The starting design was a 116-residue nanobody set against an HNH endonuclease from Gammaproteobacteria.

Target sequence, possibly a single domain: MDAYGEVCAITGCNLPAVLEAAHIHPYKGTHTNVASNGLLLRADIHTLFDLGLIAIESDTMTVRVSPKLRGTDYSILDGSSLRLASKESQRASPEALDWHRSQCDWCA

Starting nanobody: QVQLQESGGGLVQAGGSLRLSCVASGRTSSINAYVWFRQAPGKERKFVAAIVYGLTRYAESVKGRFTISRDNAKNTVHLQMNSLKPEDTAVYYCHSVDLKTDAHYWGKGTQVTVSS

Predicted structure:
């Protein structure tokens, strides 16, 4: 992880000790261990992402936050832009993001 | 402005149980996410469990054995550790973040040692 270019994709947190490489589509072999199937996330954000309470709209790369989190400090993230890897080939795959969003019961 | 203090560590035989506590004090009104990390000697600090507004996630290595819970009235988070293995030996750290200020808080850690 490059200290100058590696931050939480959703919050911008740059503390390596609390950042995790989260799979967008769950691990299913070596083909899912590519940068485009990963987001670098702060551990609390990773928790909400895996539980389907945060999702990404892939056509705009916009963060969406579940209505269950309304009134929390996390609601401030709703509508913010996903941070993109500097190399386009390492950026989150729209297909993986769409799959993840399809698992969320609050996403239309 | 927030202090975290862990307690409940110690020496235990494999198969035993420990209950860790993390007490938050200070300006805790905007602290709603708590994470336990652990660090074995010579290794990097690793995720163990998180609780975010009552929602939980566990590392695969502890799933089914550890339970994280929160007592909002006492600003305390617990980690119940059952069926302990020597591989669970580490210093356990409680962590929180204030989302509005991006301030990070860590406890000093509590040692857990599981003898074989």
């Amino acid at each position: 992880m490059d200290a100058y270019g590696e931050v939480c994709a959703i919050t911008g947190c740059n503390l390596p000790a609390v950042l995790e490489a989260a799979h967008i589509h769950p691990y299913k072999g070596t083909h899912t261990n590519v940068a485009s199937n990963g987001l670098l996330l702060r551990a609390d954000i990773h928790t909400l992402f895996d539980l389907g309470l945060i999702a990404i709209e892939s056509d705009t790369m916009t963060v969406r936050v579940s209505p269950k989190l309304r009134g929390t400090d996390y609601s401030i993230l709703d509508g913010s832009s996903l941070r993109l890897a500097s190399k386009e080939s390492q950026r989150a795959s729209p297909e993986a993001l769409d799959w993840h969003r399809s698992q969320c019961d609050w996403c239309a | 402005q927030v202090q975290l203090q862990e307690s409940g560590g110690g020496l235990v035989q494999a198969g035993g149980s420990l209950r860790l506590s993390c007490v938050a004090s200070g300006r805790t009104s905007s602290i709603n996410a708590y994470v336990w990390f652990r660090q074995a000697p010579g290794k990097e600090r690793k995720f163990v469990a998180a609780i975010v507004y009552g929602l939980t996630r566990y590392a695969e290595s502890v799933k089914g054995r550890f339970t994280i819970s929160r007592d909002n009235a006492k600003n305390t988070v617990h980690l119940q550790m059952n069926s302990l293995k020597p591989e669970d030996t580490a210093v356990y750290y409680c962590h929180s973040v204030d989302l509005k200020t991006d301030a990070h808080y860590w406890g000093k850690g509590t040692q857990v040692t599981v003898s074989s």

Every structure and binding outcome here is a prediction from a modelled interface, not a measurement. Residues are numbered sequentially along each chain, not by an antibody scheme.

In the binder's CDR2, Val52 nestled among target Asp44, Thr47, Leu48 and Tyr74, while Arg57 formed a salt bridge with target Glu20. CDR1 rested on target Ala43 and Asp44, CDR3 reached target Leu15, Arg42, Asp73 and Tyr74, and framework aromatics covered target Ala17, Val18 and Glu20.

## Candidate 1

Valine 35, which touched target Ala43 from CDR1, was changed to alanine. In this binder, the substitution was predicted to impair binding severely. No reliable pose emerged, but the two lost methyl groups probably filled necessary space.

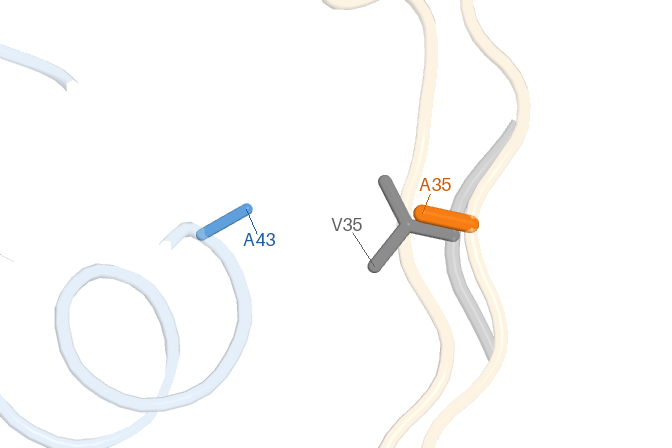
Valine 35 to alanine beside target Ala43, with the old side chain gray, the new one orange and target residues blue. Only one of the repeated predictions is pictured each time, with dashes for its possible hydrogen bonds; the text follows the consensus of the predictions, so the two can differ.

## Candidate 2

Valine 35 to alanine was combined with valine 52 to isoleucine and tyrosine 53 to phenylalanine, in CDR2. The valines met the target's Ala43–Leu48 stretch, and the tyrosine met target Thr72 and Tyr74. The set was strongly unfavorable for predicted binding and gave no dependable pose. Ala35 alone had done likewise, so the other two could not be judged.

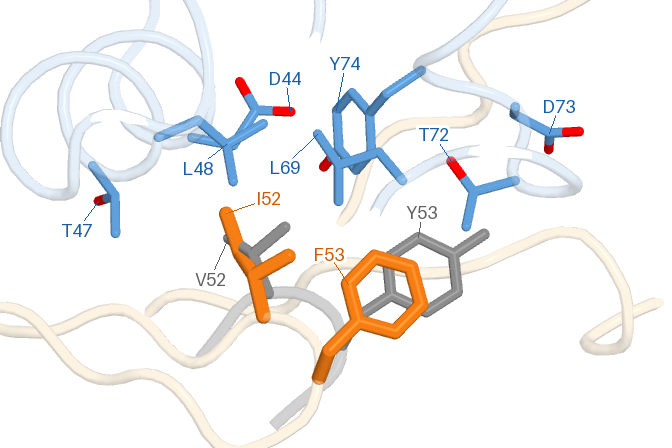
Valine 52 to isoleucine and tyrosine 53 to phenylalanine near target Leu48, Thr72 and Tyr74.

## Candidate 3

Leucine 55, lying against target Leu51 in CDR2, became tyrosine. With tyrosine present, the binder's hold was predicted to tighten, and this became the running best. The ring reached both target Leu51 and Leu53, plausibly covering more hydrophobic surface.

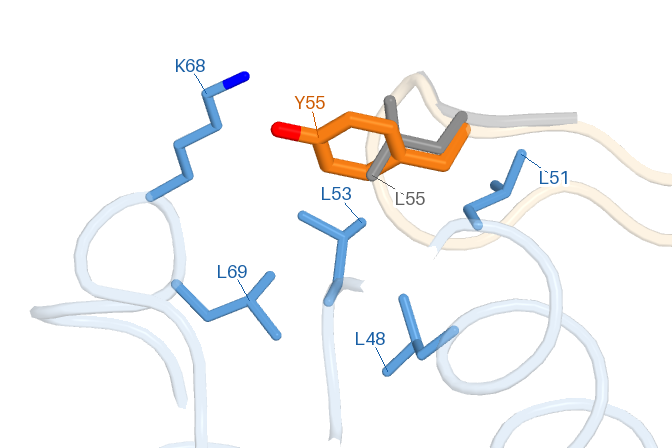
Leucine 55 to tyrosine beside target Leu51 and Leu53.

## Candidate 4

Tyrosine 55 to glycine removed the ring from those two leucines. The computed effect was about neutral, and Tyr55 stayed. Glycine only grazed target Leu51, but while some packing was lost elsewhere, binder Asn32 gained hydrogen bonds to target Asp73, and binder Tyr53 to the backbone of target Lys68. These may have compensated for the ring.

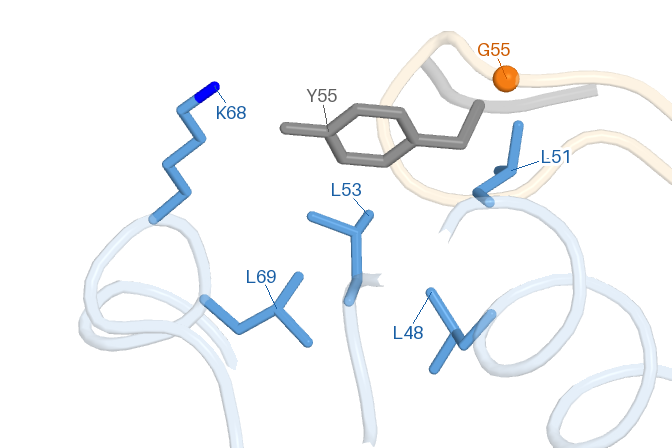
Tyrosine 55 to glycine beside target Leu51, Leu53 and Lys68.

## Candidate 5

Valine 35, on target Ala43, became isoleucine; threonine 56, skimming target Thr47 and Leu51, became methionine; and CDR3 leucine 99, on target Asp73 and Tyr74, became serine. Together they had little effect on predicted binding and were not kept. Ile35 and Met56 preserved the old contacts, while Ser99 traded target Tyr74 packing for a hydrogen bond to target Asp73, perhaps an even exchange.

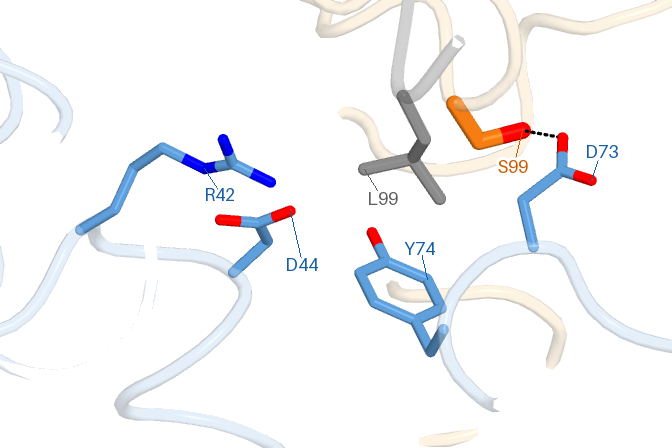
Leucine 99 to serine near target Asp73 and Tyr74.

## Candidate 6

Alanine 33 to glutamate, valine 35 to leucine and tyrosine 55 to valine altered residues touching target Asp44, Ala43 and the leucine pair, respectively. The combination was unfavorable for modelled binding. Leu35 added contact with target Asp44, but Glu33 put a negative charge beside that same aspartate, and Val55 fell short of target Leu53. Repulsion and lost packing may both have contributed.

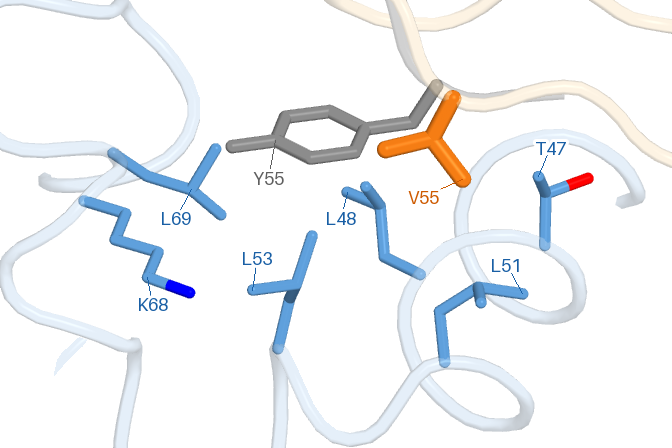
Tyrosine 55 to valine beside target Leu51 and Leu53.

## Candidate 7

Valine 52, surrounded by target Asp44, Thr47, Leu48 and Tyr74, became threonine. With this substitution, the hold was expected to loosen sharply, and the binder could not be placed with confidence. Threonine has nearly valine's shape, which suggests that a hydroxyl was costly to bury here.

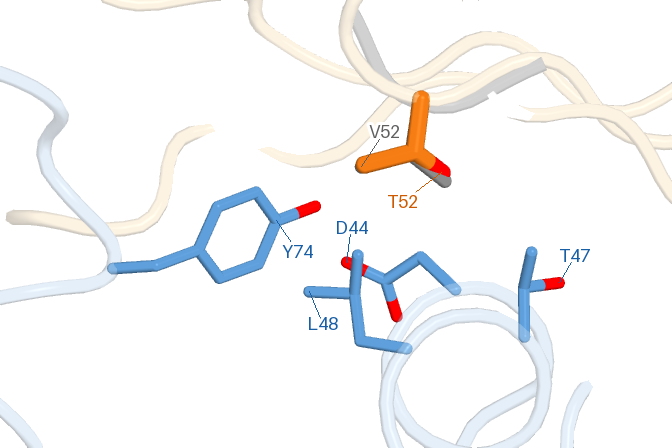
Valine 52 to threonine among target Asp44, Thr47, Leu48 and Tyr74.

## Candidate 8

Serine 30 to aspartate and lysine 100 to asparagine changed two neighbors of target Asp73, while tyrosine 55 to phenylalanine changed the ring on the leucine pair. Against the running best, the effect was a large reduction in predicted binding. No trustworthy pose was found, although adding an acid and removing a base near an aspartate could have been responsible.

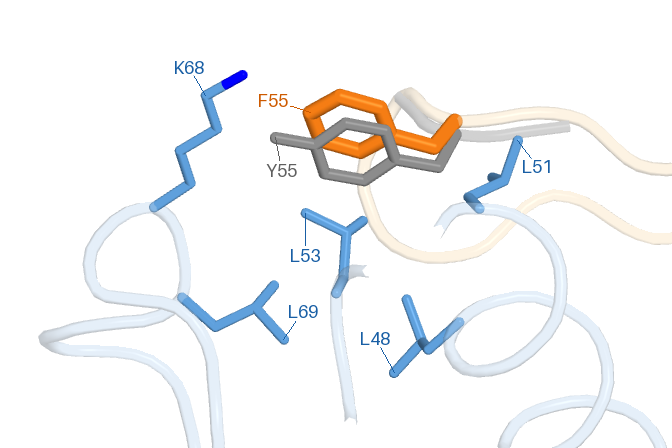
Tyrosine 55 to phenylalanine, laid onto the earlier design's pose, beside target Leu51 and Leu53.

## Candidate 9

Asparagine 32, without a steady partner in CDR1, became histidine, and aspartate 102 in CDR3, by now only brushing target Arg42, became glutamine. The pair improved predicted binding and was carried forward. Gln102 hydrogen-bonded to target Arg42, and His32 lightly touched target Asp73. A well-placed neutral amide may have outdone a loosely placed charge, though neither substitution was tested alone.

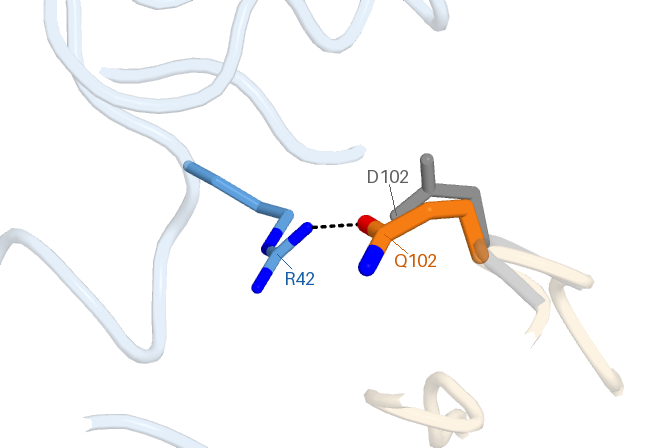
Aspartate 102 to glutamine beside target Arg42.

## Candidate 10

Leucine 99, resting on target Asp73 and Tyr74, became arginine. This was highly unfavorable for computed binding and left the pose uncertain. Despite the nearby acid, the site may have lacked room for a long, charged side chain.

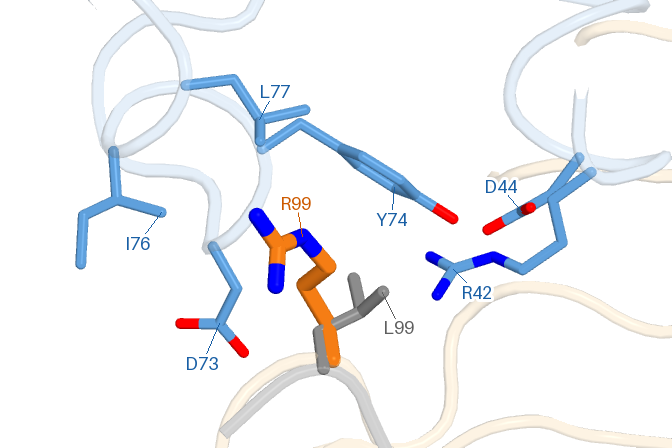
Leucine 99 to arginine near target Arg42, Asp73 and Tyr74.

## Candidate 11

Tyrosine 55, on the leucine pair, became arginine, and CDR3 histidine 104, on target Leu15, became tyrosine. With both present, the modelled hold loosened greatly. No reliable pose showed why, but a charge beside leucines is one possibility.

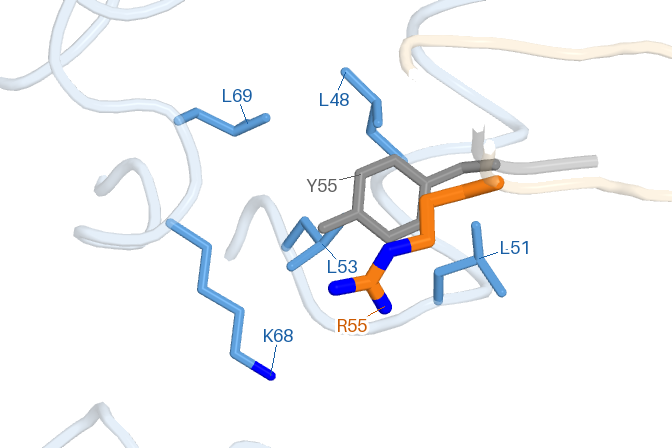
Tyrosine 55 to arginine near target Leu51, Leu53 and Lys68.

## Candidate 12

Serine 30 became histidine, and threonine 56 and arginine 57 both became methionine. The first two had made only glancing contacts, whereas the arginine paired with target Glu20 and hydrogen-bonded to target His46, Thr47 and the Ala43 backbone. The predicted effect was a reduction in binding. Met57 kept the packing but none of those polar bonds, a loss that probably outweighed a new hydrogen bond from His30 to target Asp73.

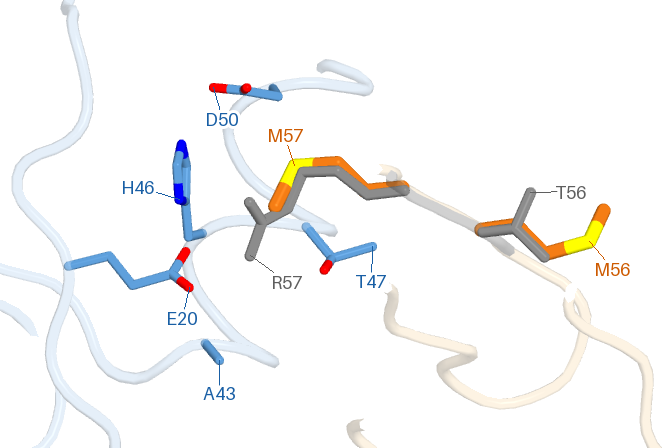
Arginine 57 and threonine 56 to methionine near target Glu20, His46 and Thr47.

## Candidate 13

Tyrosine 55, on the leucine pair, reverted to leucine, and CDR3 valine 97, against target Arg42, became threonine. These substitutions greatly impaired predicted binding. Leu55 missed target Leu53, and Thr97 scarcely reached target Arg42. Leucine had already fared worse than tyrosine, and the polar threonine may have deepened the loss.

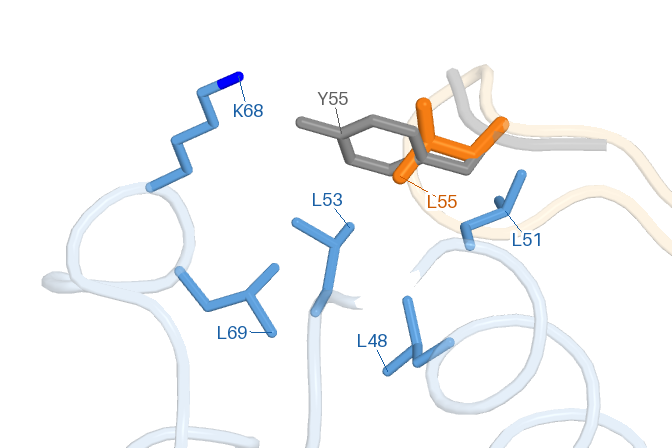
Tyrosine 55 to leucine beside target Leu51 and Leu53.

## Candidate 14

Serine 30, at the fringe of target Asp73, became arginine. The substitution was unfavorable for modelled binding. Arginine made the same faint contact, so the contacts did not explain the result.

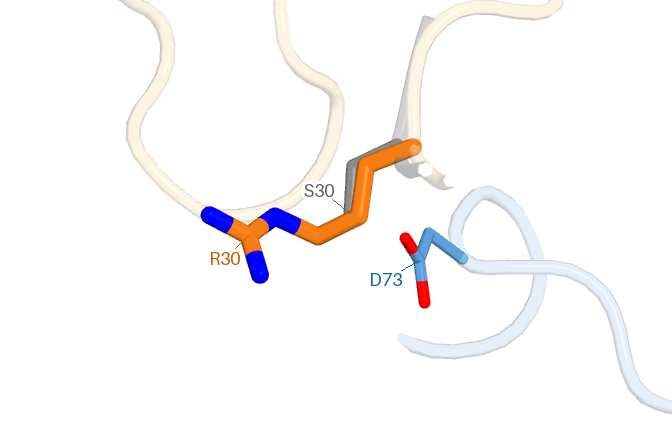
Serine 30 to arginine near target Asp73.

## Candidate 15

Tyrosine 53 to valine, leucine 99 to valine and lysine 100 to arginine changed residues lying along target Thr72, Asp73 and Tyr74. With all three present, the predicted hold tightened, giving a new running best. Their contacts persisted, and Val53 also reached target Leu69. Binder Ser30 and His32 gained hydrogen bonds to the side chain and backbone of target Asp73, respectively, suggesting that the loops had settled closer. No single substitution could be credited.

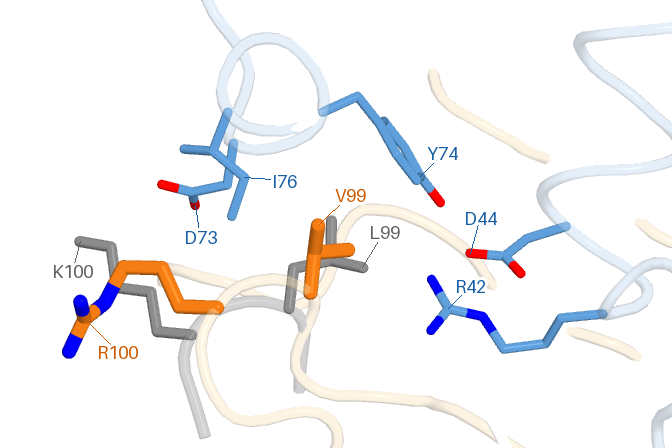
Leucine 99 to valine and lysine 100 to arginine near target Asp73 and Tyr74.

## Candidate 16

Serine 30, now bonded to target Asp73, became arginine; alanine 33, on target Asp44, became leucine; and glutamine 102, bonded to target Arg42 and the Thr11 backbone, became alanine. Judged against the running best, computed binding fell. Arg30 formed a salt bridge with target Asp73 and Leu33 still met target Asp44, but Ala102 had no steady partner and binder Val35 left target Ala43. The losses apparently outweighed the bridge.

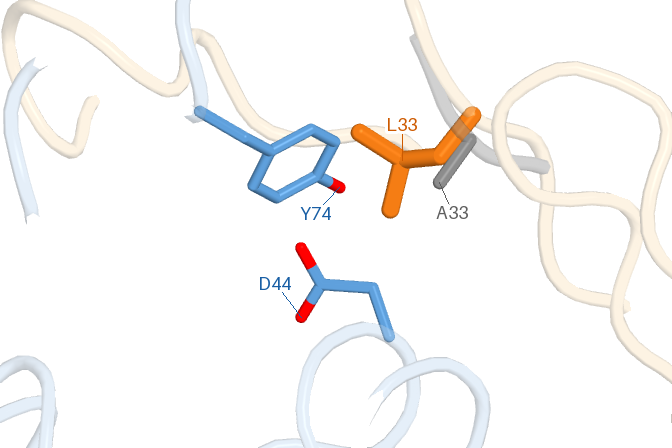
Alanine 33 to leucine near target Asp44 and Tyr74.

## Candidate 17

Serine 30 to threonine and glutamine 102 to proline replaced the same hydrogen-bonding residues, alongside valine 35 to leucine at target Ala43. Together they impaired predicted binding. Leu35 kept its contact, but Thr30 and Pro102 only brushed the target, so the missing hydrogen bonds were a likely cause.

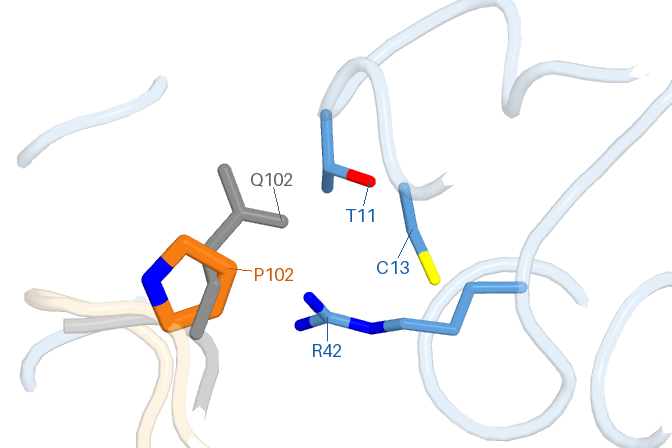
Glutamine 102 to proline near target Thr11 and Arg42.

## Candidate 18

Tyrosine 55, on the leucine pair, became glutamate, and histidine 104, on target Leu15, became arginine. The pair was strongly unfavorable for predicted binding. Arg104 still touched target Leu15, but Glu55 lost target Leu53, and binder Gln102 lost its bond to target Arg42. A carboxylate probably suited the hydrophobic patch poorly.

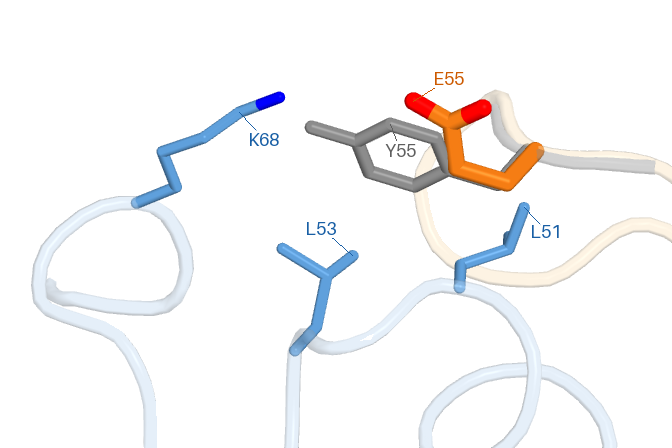
Tyrosine 55 to glutamate near target Leu51, Leu53 and Lys68.

## The resulting design

Candidate 15 was the overall best, with predicted binding far better than the start and a confidently modelled interface. It carried His32, Val53, Tyr55, Val99, Arg100 and Gln102.

Final nanobody: QVQLQESGGGLVQAGGSLRLSCVASGRTSSIHAYVWFRQAPGKERKFVAAIVVGYTRYAESVKGRFTISRDNAKNTVHLQMNSLKPEDTAVYYCHSVDVRTQAHYWGKGTQVTVSS

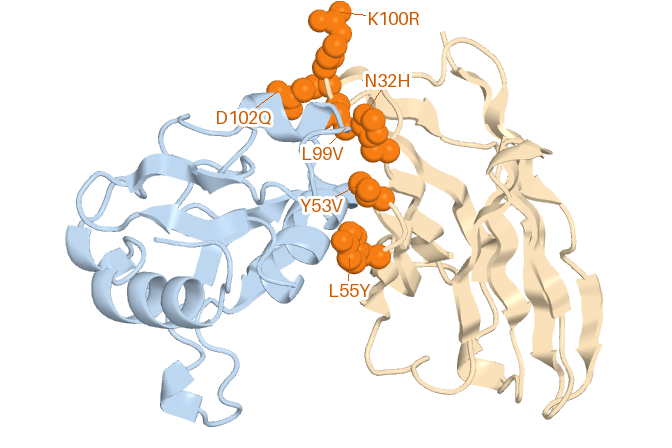
The final complex, with the target pale blue, the binder pale orange and side chains that differ from the start as orange spheres.

The predictions favored a binder with snug nonpolar side chains at the center: Val35 against target Ala43, and Val52 against target Leu48 and Tyr74. At binder position 55, tyrosine spanning target Leu51 and Leu53 beat leucine, although glycine did about as well with other contacts. Compact valines at 53 and 99 were favored as a group with Arg100.

Around this center, the favored design placed polar groups precisely: Arg57 at target Glu20, Gln102 at target Arg42 and Thr11, and Ser30 and His32 at target Asp73. Single substitutions argued against alanine at binder position 35, threonine at 52, and arginine at 30 or 99. Combined substitutions argued, less certainly, against charges at 55, acids at 30 or 33, threonine at 97, and giving up the hydrogen bonds at 57 and 102.